# Fitting a minibinder to pyridoxamine 5-phosphate oxidase

This site on pyridoxamine 5-phosphate oxidase from Clostridium posed a problem of mixed chemistry. Leucines, isoleucines and methionines lay among charged side chains and exposed backbone, so a binder had to cover greasy surface without stranding polar groups. All structures and binding effects described here were predicted by computation, not measured.

Target sequence: MINLDFLNKNVIGTFSTIDGDLIQTRMFQSLWVEGNKAFFCTGAKKDVFKELTKNNSVAFCTENNQSPVVSINGFVTFVEDIKYKEKAFKVLPMLEKIYTSTENPDFKVFYINIKEVKTFSFEEGPKKYTI

Starting binder, 85 residues: SKEALLEEARRAFKKIAEEQEEDFSDMGDELMGDLRANSGEYSSKELAELLRQLFVLGFDVDPNSNNPKVRRFFRLVNLIERQDQ

Predicted structure:
Amino acid sequence: MINLDFLNKNVIGTFSTIDGDLIQTRMFQSLWVEGNKAFFCTGAKKDVFKELTKNNSVAFCTENNQSPVVSINGFVTFVEDIKYKEKAFKVLPMLEKIYTSTENPDFKVFYINIKEVKTFSFEEGPKKYTI
Amino acid sequence: SKEALLEEARRAFKKIAEEQEEDFSDMGDELMGDLRANSGEYSSKELAELLRQLFVLGFDVDPNSNNPKVRRFFRLVNLIERQDQ
């Protein structure tokens, strides 16, 4: 029903994580989508990685410069198969410049297993989809 | 000029990296230098996209921050993007 193919366009949005009693946010860029799995990456030295290893509940909300604005909630799973890291380098060649090798232990690929999508546009108003 | 704007963006990027706890500062500055050195290989729009990617993929930064260094970086990227003439 809900079409998430726009995530294949490497959209930027706010990625939110749980850090004890706090919610932390930063900018993230989507890599691709496979069904209800939205793929992203991070570095193992970043605070966001430490937060995700303690609590994998997350949200991703697209920037408000597009319509509809899309908010995704779900749970993170890290993937270790090299094929995902190779795909990430192909999708965003900048990643190869940052991490050098798909085998770099700092380079982590993950997906959000999507449970809920909310959209907003002025034409249709707010909508909510449970997956 | 595009080259002058890129050097200003590199300096702004470096100041942001100095505030971060992540060990990205030296690599990020080197990559910014490479983008400047090879800027002739890219359209202004492609260059702006690469600069945004480097920022977003490299930093763990709150997008709702009123950090003037972050705002300056993105203002410079926007100016670079308009250098197609």

The binder's second and third helices lay against target M94, K97 and I98, while the loop after the third followed target T25, R26 and M27. Each candidate was built on, and compared with, the best design so far, called the baseline.

## 1. E21->R/E22->W/L57->I

Binder E21 and E22 had no steady contacts. L57 nestled among target L92, M94, L95 and I98, and its backbone hydrogen-bonded to target K46. The candidate was predicted to be a large regression from the baseline. No reliable bound arrangement emerged. Isoleucine branches closer to the backbone than leucine and may have fitted poorly, although the other swaps could have contributed.

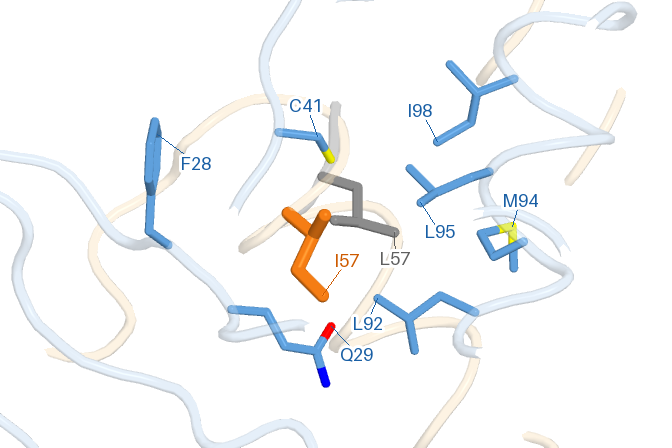
L57->I laid onto the earlier pose near target L92, M94, L95 and I98, with the old side chain gray, the new one orange and target residues blue. Each close-up shows one of several predicted models, with close polar atoms joined by dashes; the discussion ignores those that don't recur across predictions.

## 2. F24->Y/F74->A

Binder F24 grazed target I98, and F74 rested on target M27. The sequence containing these swaps was predicted to bind far more loosely. Y24 reached target I98 and Y99 and hydrogen-bonded to target D106, but A74 lost its contact and binder P63 left target T14. Uncovering the methionine may have outweighed the gains.

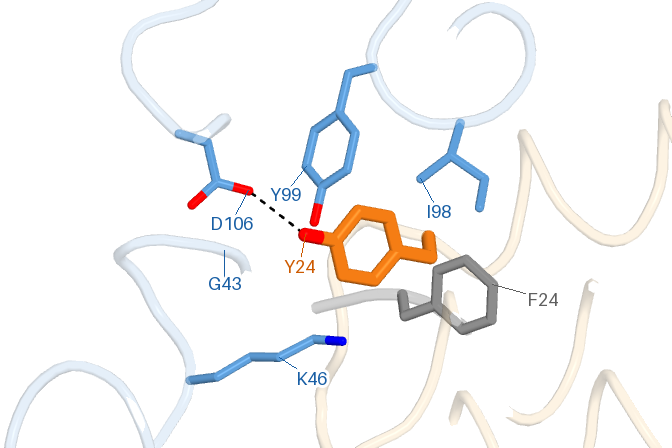
F24->Y near target I98, Y99 and D106.

## 3. E22->M/F59->A/D62->Y

Binder E22 was free of steady contacts, F59 brushed target K46, and D62 hydrogen-bonded to target T25. In predicted binding, the advantage went heavily to the baseline. The candidate could not be placed with confidence. Removing one ring and adding another may have reshaped the loop.

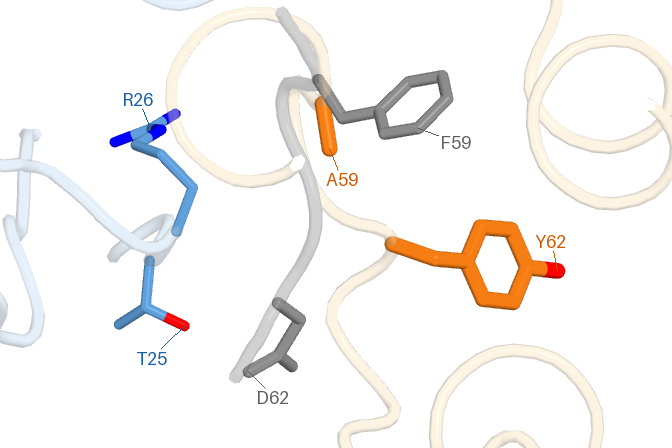
D62->Y/F59->A laid onto the earlier pose beside target T25 and R26.

## 4. L57->D/F74->I

Binder L57 occupied the hydrophobic patch around target L95, while F74 covered target M27. Adding these swaps was expected to make binding much weaker. Again, no dependable complex appeared. Burying a carboxylate among hydrocarbon side chains costs it its water, a plausible penalty here.

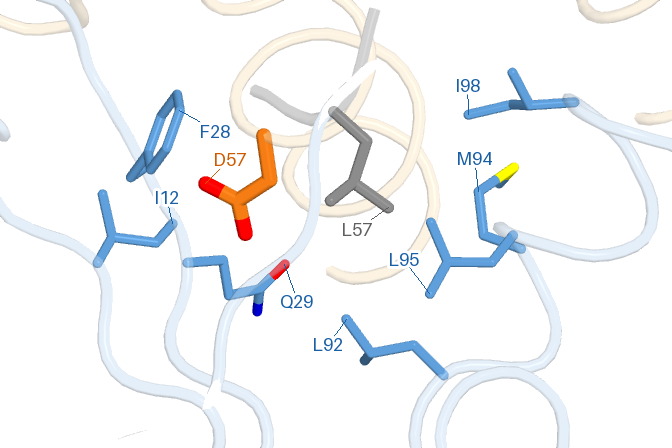
L57->D laid onto the earlier pose near target F28, L92, L95 and I98.

## 5. E22->A/F24->L/F59->Y

Binder E22 had no steady partner, while F24 and F59 only skimmed target I98 and K46, respectively. This variant was modelled as a far worse binder than the baseline. Its placement was uncertain, and the sparse original contacts did not explain the loss.

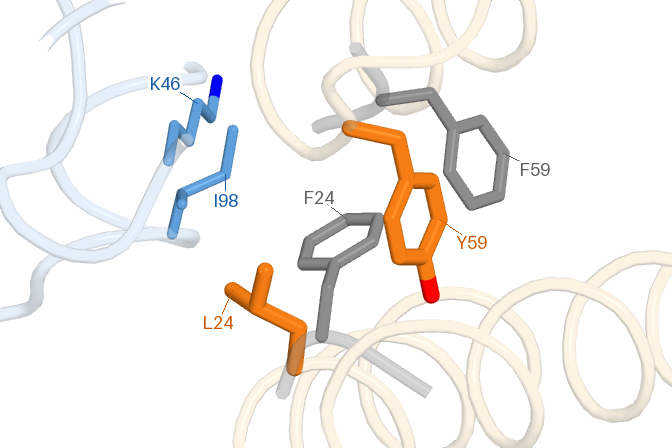
F59->Y/F24->L near target K46 and I98.

## 6. S25->R/M27->T

Binder S25 made no lasting contact, and binder M27 leaned on target I98. The calculation estimated that this pair boosted binding, and it became the baseline. R25 found no partner and T27 only grazed target K97 and I98, but binder F24 now settled against that isoleucine. The smaller threonine may have let the helix reseat, though neither swap was tested alone.

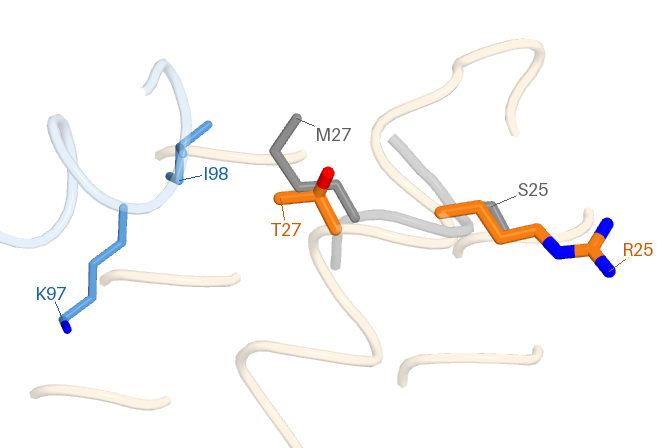
M27->T/S25->R near target K97 and I98.

## 7. R52->E/G58->A/F74->L

Binder R52 lightly touched target I12, G58 skimmed target K46 and I98, and F74 lay on target M27. The prediction was a steep regression from the baseline. E52 met target I12 but approached the like charge of target E63, and L74 lost its contact. Although binder F24 gained target Y99, binder D60 lost its hydrogen bonds to the backbone of target D47 and V48. Repulsion and a displaced loop were both plausible causes.

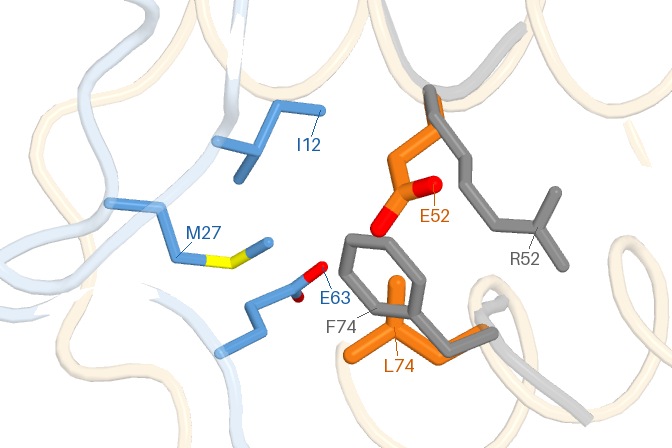
R52->E/F74->L near target I12, M27 and E63.

## 8. R52->Y/F55->L/D62->F

Binder R52 brushed target I12, F55 pressed on target M27, and D62 bonded to target T25. The resulting sequence was computed to bind much more loosely. Y52 hydrogen-bonded to target E63, and F62 lay against target R26 and M27. However, L55 lost its contact, and binder D60 lost its links to target R26 and D47. The new packing apparently could not replace the old interactions.

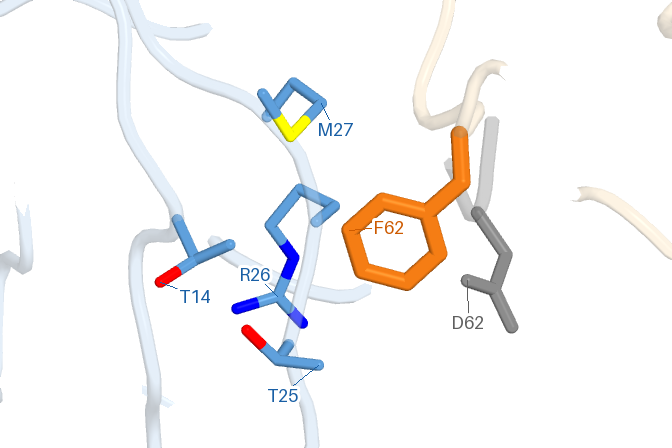
D62->F near target T25, R26 and M27, with the old binder laid onto the new pose.

## 9. G58->I/D60->L

Binder G58 sat lightly against target K46 and I98. D60 formed a salt bridge with target R26 and hydrogen-bonded to the backbone of target D47 and V48. Predicted binding favored the baseline. I58 packed against target I98 and L60 against target R26, F28, K46 and V48, while salt bridges shifted elsewhere and binder L54 and F55 lost packing. A leucine side chain cannot accept hydrogen bonds, which probably left target backbone groups unsatisfied.

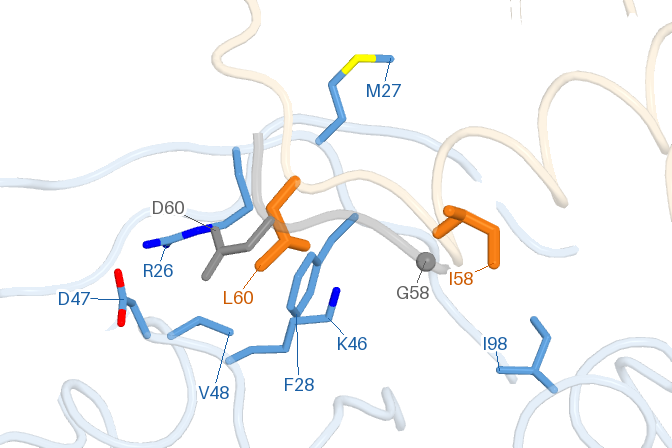
D60->L/G58->I among target R26, F28, K46, V48 and I98.

## 10. L31->T/D60->M/F74->M

Binder L31 covered target K97 and I98, D60 linked to target R26, D47 and V48, and F74 met target M27. These swaps were expected to weaken binding greatly. No trustworthy arrangement was found. Losing the carboxylate together with hydrophobic bulk may have loosened several anchors at once.

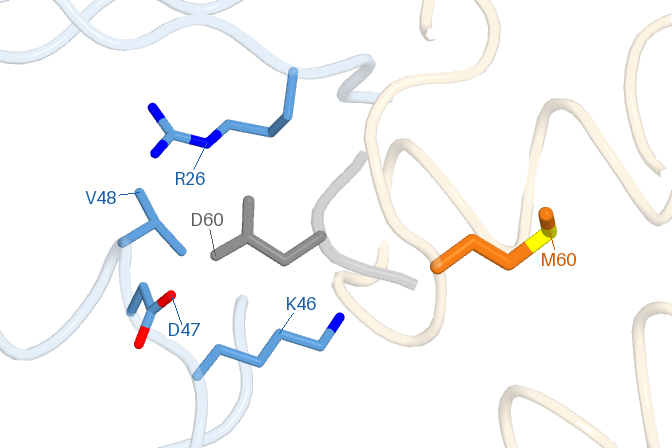
D60->M laid onto the earlier pose near target R26, K46, D47 and V48.

## 11. D23->S/Q53->F/F74->W

Binder D23 formed a salt bridge with target K45, Q53 grazed target Q29, L92 and M94, and F74 rested on target M27. The variant was predicted to be a much poorer binder than the baseline. Its bound position remained unresolved. The larger rings may have crowded the interface or the binder's own fold.

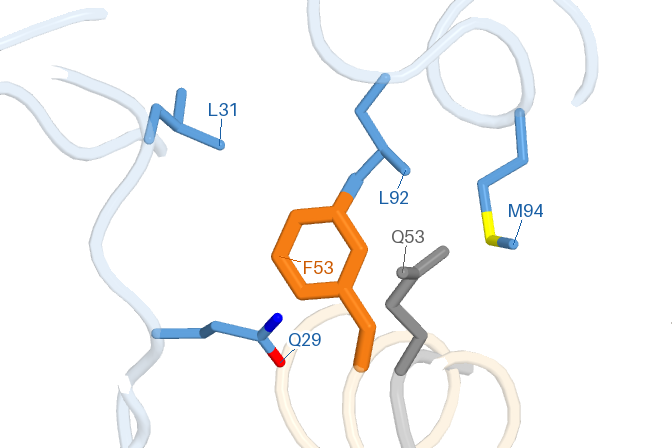
Q53->F near target Q29, L92 and M94.

## 12. E22->D/Q53->M

Binder E22 lacked a steady partner, and Q53 just reached target Q29, L92 and M94. The calculation estimated that the pair diminished binding. D22 gained a salt bridge with target K46, and M53 packed more fully on the glutamine's neighbors. Yet backbone hydrogen bonds vanished between binder L57 and target K46, and between binder V61 and target M27. The side-chain gains seemed to come at the expense of backbone alignment.

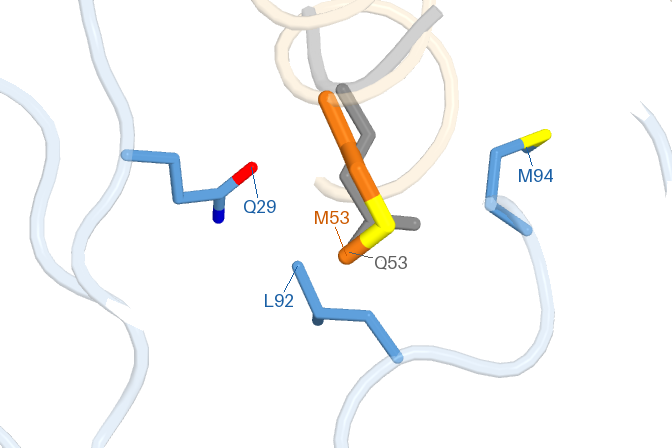
Q53->M against target Q29, L92 and M94.

## 13. D34->E/D60->E

Binder D34 had no steady contact. D60 paired with target R26 and bonded to the backbone of target D47 and V48. This candidate was a predicted improvement and replaced the baseline. E34 just reached target K97. E60 gave up the salt bridge but kept the backbone bonds, despite the nearby charge of target D47. Those bonds therefore seemed more important than the bridge, although either lengthened side chain could have supplied the gain.

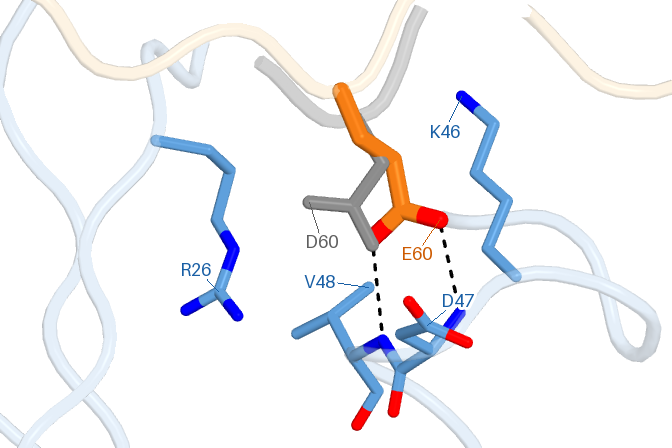
D60->E near target R26, K46, D47 and V48.

## 14. D23->S/L31->I/K69->N

Binder D23 paired with target K45, L31 lay on target K97 and I98, and K69 had no steady contact. The sequence with these swaps was predicted to bind more tightly and was carried forward. S23 surrendered the salt bridge and N69 found no partner, but I31 added target M94 to its contacts. Binder T27 also closed on target I98, and binder V61 on target M27. Snugger hydrophobic packing was a likely reason, with no single swap isolated.

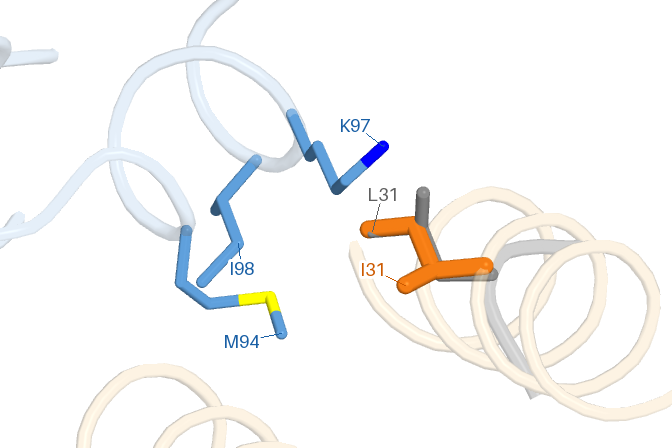
L31->I against target M94, K97 and I98.

## 15. D62->P/P63->A

Binder D62 hydrogen-bonded to target T25, and P63 fitted against target T14, R26 and M27. In modelled binding, the baseline held the advantage. P62 made only glancing contacts, and A63 retained just target M27. Moving the proline removed a hydrogen bond and some packing, which probably explained the decline.

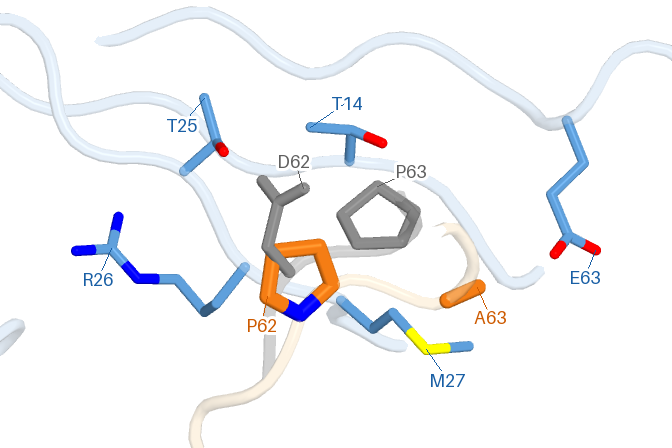
P63->A/D62->P near target T14, T25, R26 and M27.

## 16. E49->D/L50->F

Binder E49 brushed target Q29, and L50 packed against target M94. Adding these swaps was expected to make binding weaker. D49 lost its contact, and F50 scarcely reached the methionine. Binder T27 and V61 lost packing, and binder G58 lost a backbone bond to target K46, suggesting that the fit had shifted across the site.

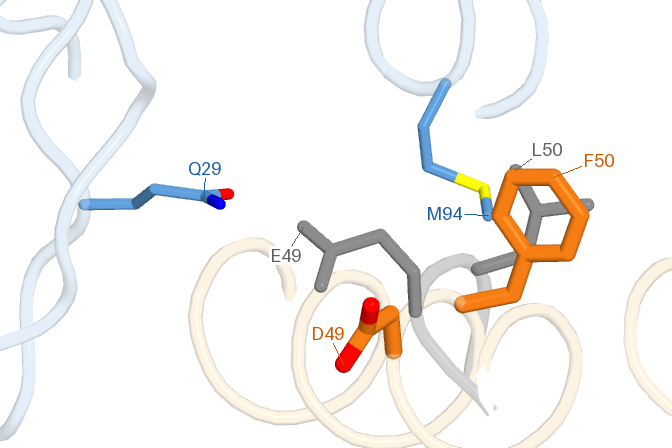
L50->F/E49->D near target Q29 and M94.

## The resulting design

Candidate 14 was the best overall, carrying D23->S/S25->R/M27->T/L31->I/D34->E/D60->E/K69->N. Its interface was modelled with confidence, and its predicted binding was far better than that of the starting binder.

Final sequence: SKEALLEEARRAFKKIAEEQEESFRDTGDEIMGELRANSGEYSSKELAELLRQLFVLGFEVDPNSNNPNVRRFFRLVNLIERQDQ

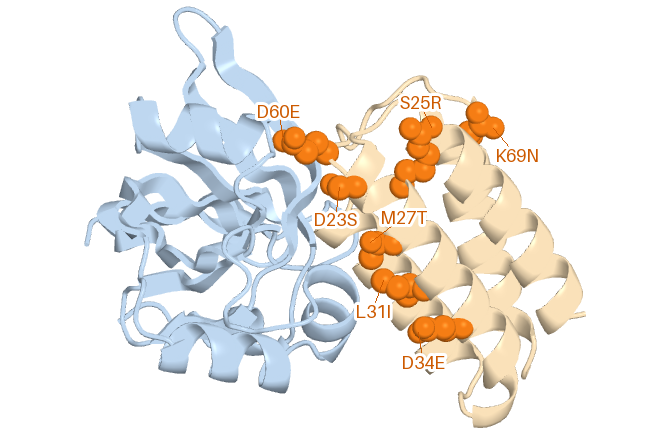
The final complex, with the target pale blue, the binder pale orange and side chains that differ from the start as orange spheres.

## What the target wants

The predictions favored closely fitted aliphatic side chains over target L92, M94, L95 and I98. Binder I31, L50, L54 and L57 supplied them, with F24, T27 and Q53 alongside and E34 forming a salt bridge with target K97. Around target M27, the favored design kept binder F55, V56, V61, P63 and F74.

The polar edge was best served by a carboxylate at binder position 60, facing the backbone of target D47 and V48, and by binder D62 bonding to target T25. Backbone hydrogen bonds from binder L57 and G58 to target K46, and from binder V61 to target M27, completed the fit.

The predictions disfavored every candidate that replaced binder L57, D62 or F74, or made position 60 hydrophobic, although other swaps always came along. They also cautioned against gaining side-chain contacts at the cost of backbone hydrogen bonds, whereas the salt bridges to target R26 and K45 appeared expendable.